Q: The target is the archaeal DNA/RNA-binding protein Alba: MSAEKAPAESMVFIGKKPVMNYVVACLTSFNSGAKKVVIKARGRAISRAVDTAELLRRSFARDIEIEKIEIGTEEITRSEEQQKSNVSTIEITLVKK

The starting design is an 81-residue minibinder: SEWAVVEDALGPTPGKRRFLRRLRAQLPRFRTRRDVERAVRREHAEARAAHGPAEFSDGYRNTIILLLIYMARKERGPNFQ

Computed backbone of the complex, before any changes:
């Protein structure tokens, strides 16, 4: 791996911070050379993931597009309850054109 | 406020905090995208000379330019060009 830059994909995991925090993370990734940024979220964080993608696209960088949106389900086990439950997941792939 | 988020995320060092606060003080004066770019490049060059290119990279500068254009547009509305 010499000085050549391969296309890079970066990931941003959505937690409980303000939407602007994740927008900044996406911008930082793109401005450091990433070609794609994948926003990942599950459960209650999904709304914030959509908010992040839309704020970035509408208000910050017009050359960023949503390439794809993938939804799914993840099974989780809660340690205290010994029960399994399903949570919804989302992955939003952003590309710089 | 959105400034508090920017300072927390993009100002983890004393040098970066000072850089961001200096730009915040200038925000009410920005009328155009070019005003923002000029101010950020000037402040960034000074900070880079004082703190080095690792702390004040080109990517960091470009991120700050985009953020300040966004904030200036919100503050000025249709008067920002």
């Amino acid at each position: 791996m010499s000085a050549e830059k391969a296309p890079a994909e970066s990931m941003v995991f959505i937690g409980k911070k303000p939407v602007m925090n994740y927008v900044v993370a996406c911008l930082t990734s793109f401005n450091s050379g990433a070609k794609k940024v994948v926003i990942k979220a599950r459960g209650r964080a999904i709304s914030r993931a959509v908010d992040t993608a839309e704020l970035l696209r509408r208000s910050f960088a017009r050359d960023i597009e949503i390439e794809k949106i993938e939804i799914g389900t993840e099974e989780i086990t809660r340690s205290e309850e010994q029960q399994k439950s399903n949570v919804s997941t989302i992955e939003i792939t952003l590309v710089k054109k | 406020s959105e400034w508090a988020v920017v300072e927390d995320a993009l100002g983890p060092t004393p040098g970066k905090r000072r850089f961001l606060r200096r730009l915040r003080a200038q925000l009410p004066r920005f009328r155009t995208r070019r005003d923002v770019e000029r101010a950020v490049r000037r402040e960034h060059a000074e900070a880079r000379a004082a703190h080095g290119p690792a702390e004040f990279s080109d990517g960091y500068r470009n991120t700050i330019i985009l953020l300040l254009i966004y904030m200036a547009r919100k503050e000025r509305g249709p008067n920002f060009q």

Where do they meet?

A: On a helical face of Alba and a neighboring loop. From the binder's first helix, Val5 touches target Pro18, Met20 and Asn21, and Leu10 touches Val24. From its fourth, Asn62 rests against target Asn31 and Thr63 hydrogen-bonds to it, Leu67 meets Val24, Leu27 and Phe60, and Tyr70 meets Met20, Ser59 and Phe60.

All structures and binding outcomes here are computed, with no experiment behind them. Each step edits the parent, meaning the best design so far, and only an improvement replaces it.

Q: Would one expect the Y70E variant to bind less well than the parent?

A: Yes, far weaker binding is predicted. The binder's tyrosine lies against target Met20, Ser59 and Phe60, while with glutamate the complex cannot be placed reliably. There are no new contacts to interpret, but a charge is plausibly a poor substitute for a ring on this largely nonpolar patch.

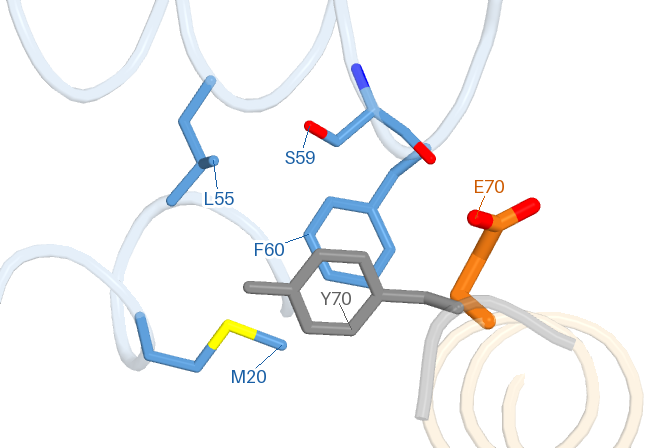
Y70E beside target Met20, Leu55, Ser59 and Phe60, with the old side chain gray, the new one orange and target residues blue. Only one of the repeated predictions is pictured each time, with dashes for its possible hydrogen bonds; the text counts only contacts that most of the models share.

Q: Would you keep Y70N or drop it?

A: Drop it; predicted binding suffers badly. Asparagine hydrogen-bonds to the backbone of target Ser59 and still touches Phe60, but loses Met20. The new bond apparently cannot repay the loss of the ring's broad surface.

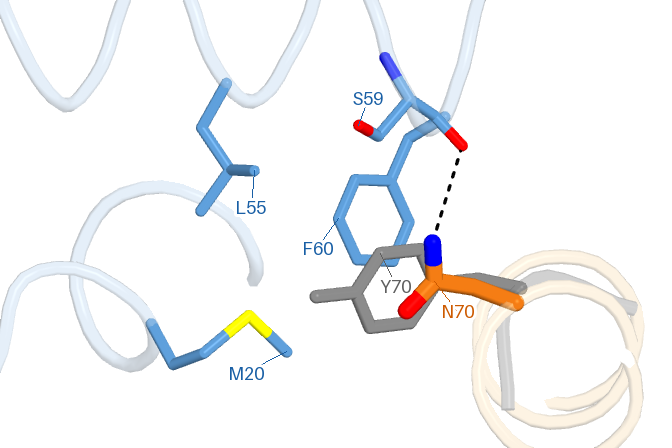
Y70N with target Met20, Leu55, Ser59 and Phe60.

Q: Is Y70V deleterious to binding?

A: Yes, it is predicted to be. Valine keeps target Ser59 and Phe60 and adds Val23 and Leu55, but gives up Met20. Elsewhere, binder Arg33 gains a salt bridge to target Asp63, while binder Leu66 and Ile69 reach Leu27 and Phe60, respectively. New contacts need not make a better interface, and a small branched group may simply fill this spot less well than a ring.

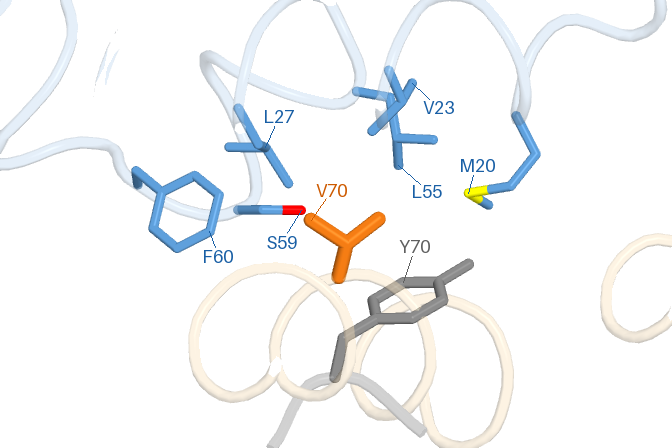
Y70V with target Met20, Val23, Leu27, Leu55, Ser59 and Phe60.

Q: Will the target be bound less tightly after E2K?

A: Yes, much less tightly, by prediction. Glu2, in the binder's first helix, only grazes target Met20. Lysine makes no lasting contact, and binder Leu67 loses target Leu27. These changes hardly explain so large a drop. The charge reversal may matter, since a negative side chain tends to stabilize the start of a helix.

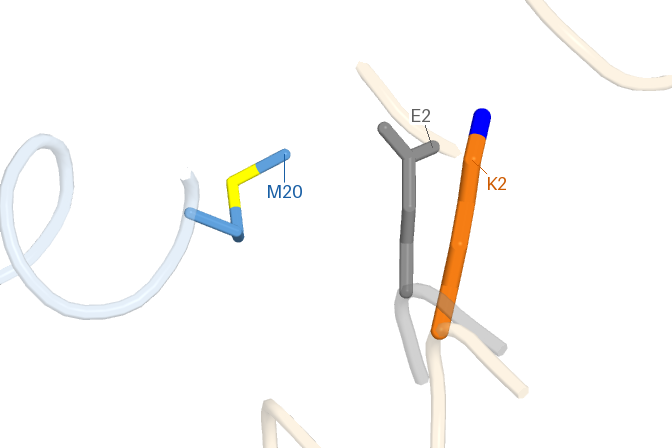
E2K with target Met20.

Q: Does E2R give better predicted affinity than the parent has?

A: No, poorer predicted affinity. Arginine also gives up glutamate's light touch on target Met20, and binder Leu67 loses Leu27 while picking up Met20. Both positive replacements fare badly without engaging Alba, which suggests an indirect effect on how the binder sits.

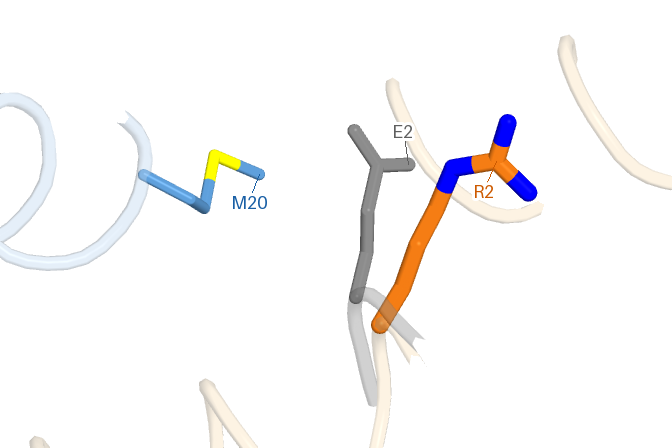
E2R with target Met20.

Q: Is Y70K bad news for binding?

A: Yes, predicted binding suffers severely. The tyrosine's contacts with target Met20, Ser59 and Phe60 give way to a complex with no dependable arrangement. As glutamate does the same, the patch seems unreceptive to either charge.

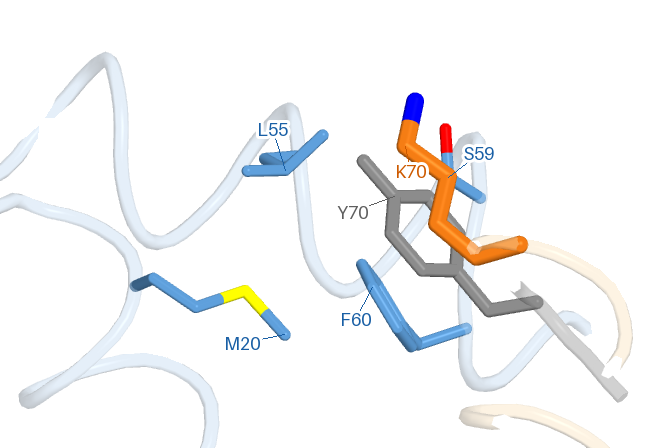
Y70K with target Met20, Leu55, Ser59 and Phe60.

Q: Would one expect the A9F variant to bind less well than the parent?

A: Yes, much weaker binding is expected. Ala9, in the binder's first helix, just brushes target Asn21 and Val24. Phenylalanine presses against Val24 and binder Thr63 gains Leu27, but binder Val5 loses Pro18. The rigid ring may be too bulky to settle between the helices, though the contacts alone do not establish that.

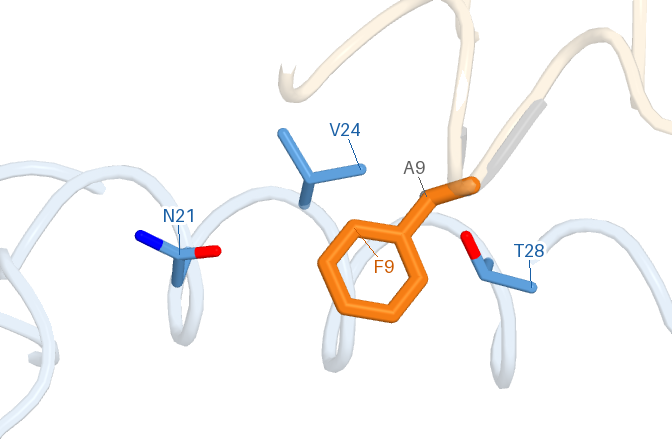
A9F with target Asn21, Val24 and Thr28, the old binder overlaid on the new pose.

Q: Should T63H be kept or dropped?

A: Dropped; predicted binding falls sharply. Binder Thr63 hydrogen-bonds to target Asn31, whereas the histidine variant yields no trustworthy placement. Histidine can form hydrogen bonds too, so the size or shape of its ring is a plausible culprit.

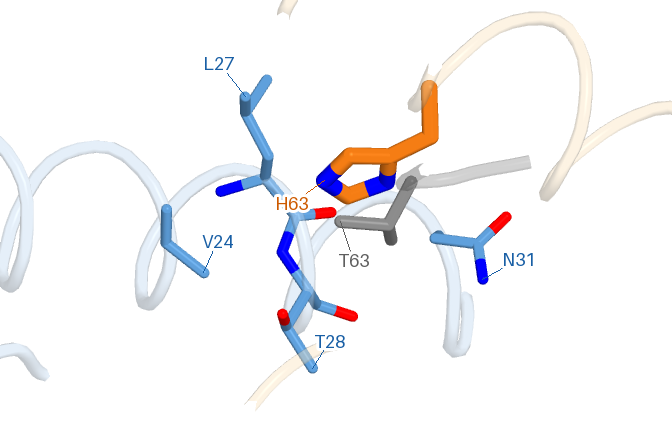
T63H with target Val24, Leu27, Thr28 and Asn31.

Q: Is T63I deleterious?

A: No, it is predicted to be about neutral, so the parent stays. Isoleucine trades the hydrogen bond for nonpolar contact with target Leu27 and Asn31, while binder Leu67 loses Leu27. The bond is apparently replaceable. Threonine and isoleucine both branch close to the backbone, a shape that may suit this position better than histidine's.

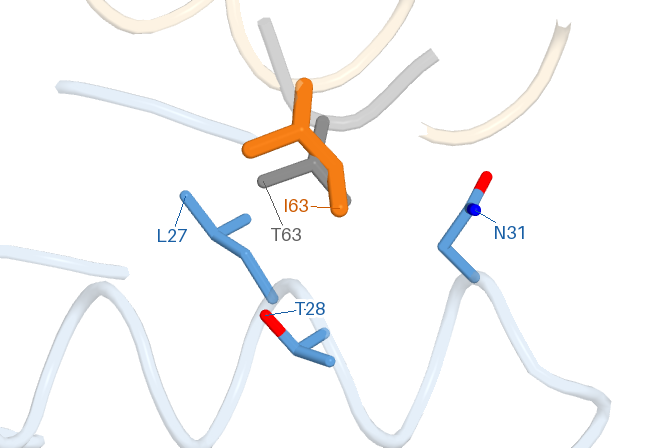
T63I with target Leu27, Thr28 and Asn31.

Q: Will Alba be held less tightly after A9L?

A: No, the prediction is tighter binding, and this variant becomes the parent. Leucine sits firmly against target Asn21 and Val24, which alanine scarcely reaches. It probably fills a gap with a more adaptable shape than phenylalanine offers. Binder Val5 loses Pro18 here too, so that loss alone is unlikely to explain the A9F result.

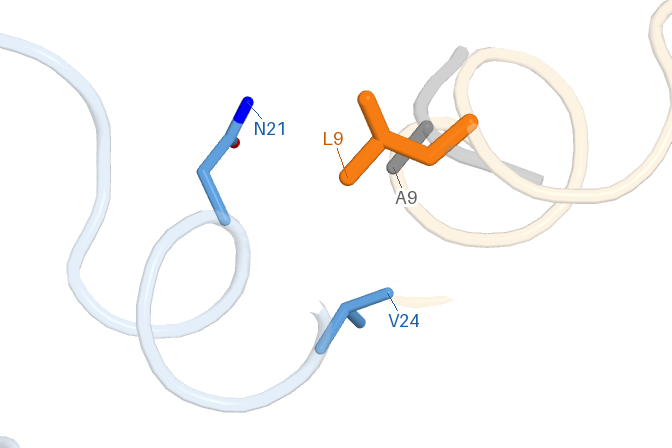
A9L with target Asn21 and Val24.

Q: Does Y70L improve on the parent's predicted affinity?

A: No, computed affinity is poorer. Like valine, leucine touches target Val23, Leu55, Ser59 and Phe60 but misses Met20. Binder Val5 regains Pro18, Leu66 reaches Leu27 and the backbone of binder Asn62 hydrogen-bonds to Asn31, while Leu67 loses Phe60. Nonpolar replacements cost less than polar ones here, yet tyrosine's reach across to Met20 seems hard to match.

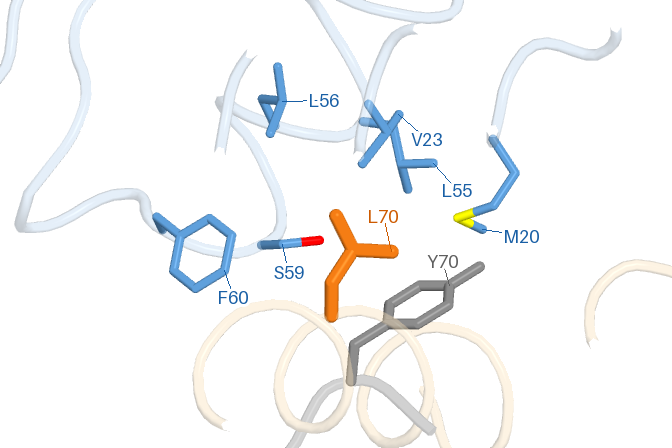
Y70L with target Met20, Val23, Leu55, Leu56, Ser59 and Phe60.

Q: And R33E, is that bad news?

A: No, good news: predicted binding rises, and the edit joins A9L in the parent. Arg33, in the binder's third helix, has no stable partner on Alba. Glutamate forms a salt bridge with Arg62 in the target's loop. Turning a possible repulsion into an attraction likely outweighs binder Leu67 losing target Phe60.

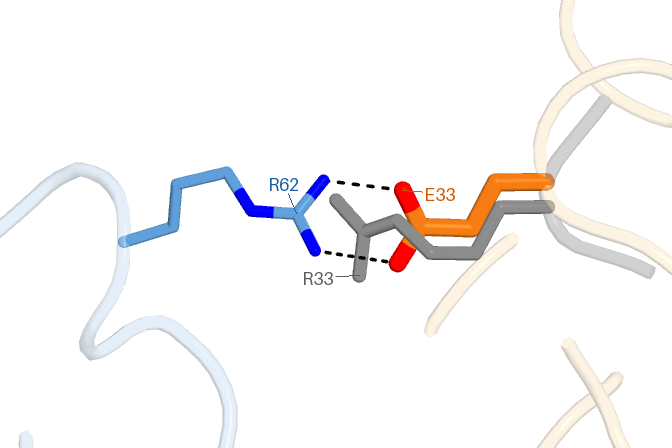
R33E with target Arg62.

Q: Is the L67F variant expected to bind less well than the parent?

A: Yes, far weaker binding is predicted. Leu67, in the binder's fourth helix, lies against target Val24 and Leu27. Phenylalanine meets Met20 and Phe60 instead, and binder Val5 loses Met20. The ring seems unable to take leucine's place and may crowd the neighboring helix.

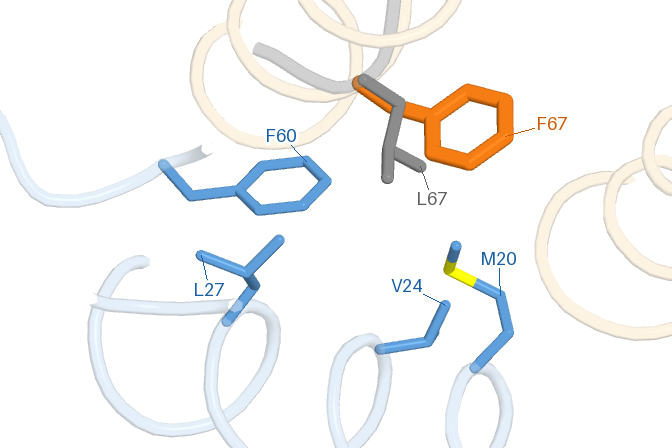
L67F with target Met20, Val24, Leu27 and Phe60.

Q: Would you keep or drop L66Q?

A: Keep it; predicted binding improves, making this the new parent. Leu66, also in the binder's fourth helix, touches target Phe60. Glutamine preserves that contact and adds hydrogen bonds to target Asn31 and Asp63. It appears to suit the border of the nonpolar patch, where its stem can lie against a ring while its amide finds polar partners.

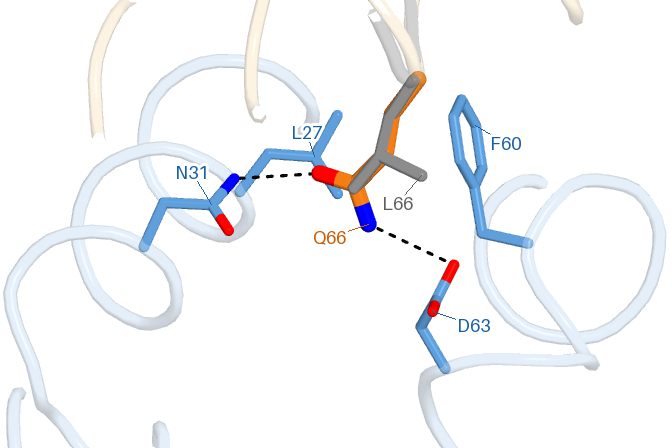
L66Q with target Leu27, Asn31, Phe60 and Asp63.

Q: Does S57T harm binding?

A: No, it is neutral by prediction and is not carried forward. Ser57, in a binder loop, has no consistent target contact. Threonine touches Glu4 near Alba's N-terminus, but this contact outside the main site appears to add little.

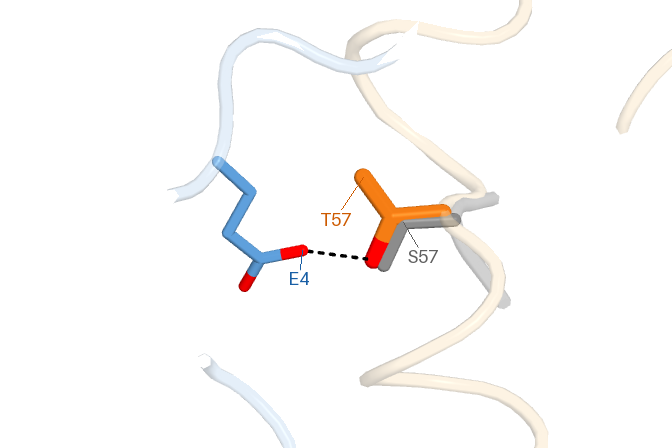
S57T with target Glu4.

Q: Will the target be bound less tightly after L67M?

A: Yes, less tightly in the model. Like phenylalanine, methionine leaves target Val24 and Leu27 for Met20 and Phe60. Binder Asn62 gains Asn31 and Gln66 shifts from Phe60 to Leu27, while binder Glu2 loses Met20 and Val5 loses Asn21. Both replacements are hydrophobic, so leucine's particular fit is probably what counts.

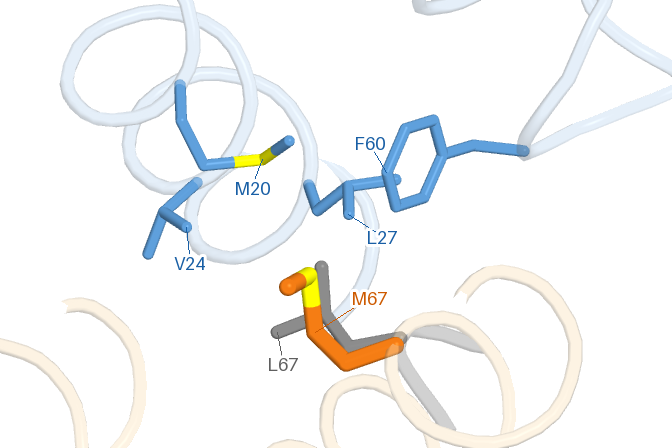
L67M with target Met20, Val24, Leu27 and Phe60.

Q: Does V5I bring better computed affinity than the parent has?

A: No, predicted affinity is about equal, and valine stays. Isoleucine keeps target Met20 and Asn21 and adds Pro18. Binder Leu67 gains Phe60, but Tyr70 loses a contact it has in the parent with Leu55, and Gln66 exchanges Phe60 and its bond to Asp63 for Leu27. The gains and losses may cancel.

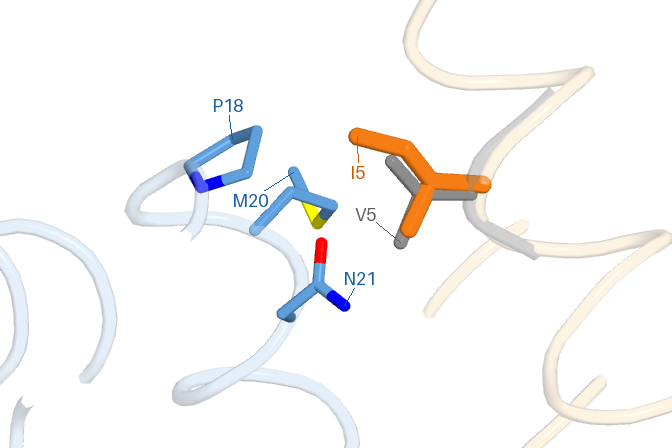
V5I with target Pro18, Met20 and Asn21.

Q: Is E33D bad news for binding?

A: No, the prediction is neutral news, so glutamate remains. The shorter aspartate still forms the salt bridge with target Arg62, and binder Gln66 gains Leu27. Negative charge seems to matter more here than side-chain length.

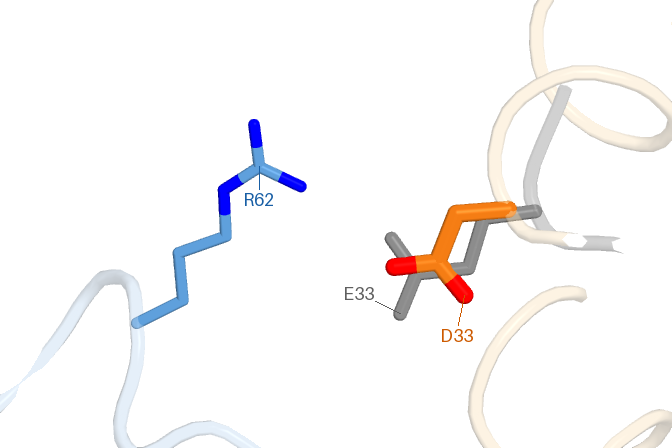
E33D with target Arg62.

Q: Would one expect the L10A variant to bind less well than the parent?

A: Yes, much weaker binding is expected. Leu10, in the binder's first helix, rests on target Val24, and alanine makes no steady contact. Binder Val5 also loses Asn21, and Gln66 loses Phe60 and its bond to Asp63. Binder Asn62, Gln66 and Leu67 gain Asn31, Leu27 and Phe60, respectively, apparently without compensating. Removing leucine probably leaves a gap that lets the interface shift.

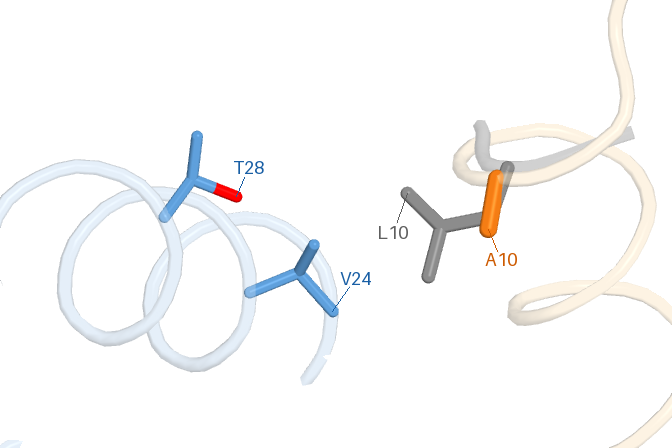
L10A with target Val24 and Thr28.

Q: Which design comes out best overall?

A: The one carrying A9L, R33E and L66Q. It is predicted to bind far better than the start, and its interface is modelled with confidence.

Its sequence is: SEWAVVEDLLGPTPGKRRFLRRLRAQLPRFRTERDVERAVRREHAEARAAHGPAEFSDGYRNTIIQLLIYMARKERGPNFQ

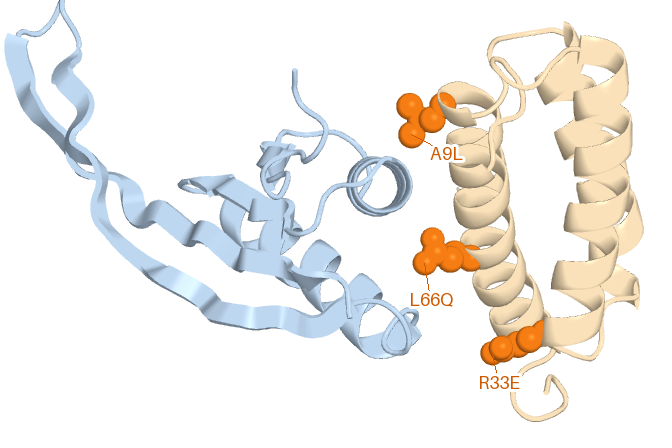
The final complex, with the target pale blue, the binder pale orange and side chains that differ from the start as orange spheres.

Q: What does this target want from a binder?

A: The predictions favor well-fitted nonpolar side chains at the center and matched polar ones at the rim. Binder leucines at 9, 10 and 67 surround target Val24, with Leu9 also reaching Asn21 and Leu67 reaching Leu27. Binder Tyr70 spans Met20, Leu55, Ser59 and Phe60, and beats every replacement tried. Valine or isoleucine at binder position 5 covers Met20 and Asn21.

At the rim, they favor glutamate or aspartate at binder position 33 opposite target Arg62, and glutamine at 66 linking target Asn31 and Asp63. Threonine or isoleucine serves at binder position 63, and glutamate is preferred at 2.

On the binder, they argue against charged or smaller side chains at 70, phenylalanine at 9 or 67, methionine at 67, histidine at 63, alanine at 10 and positive charge at 2.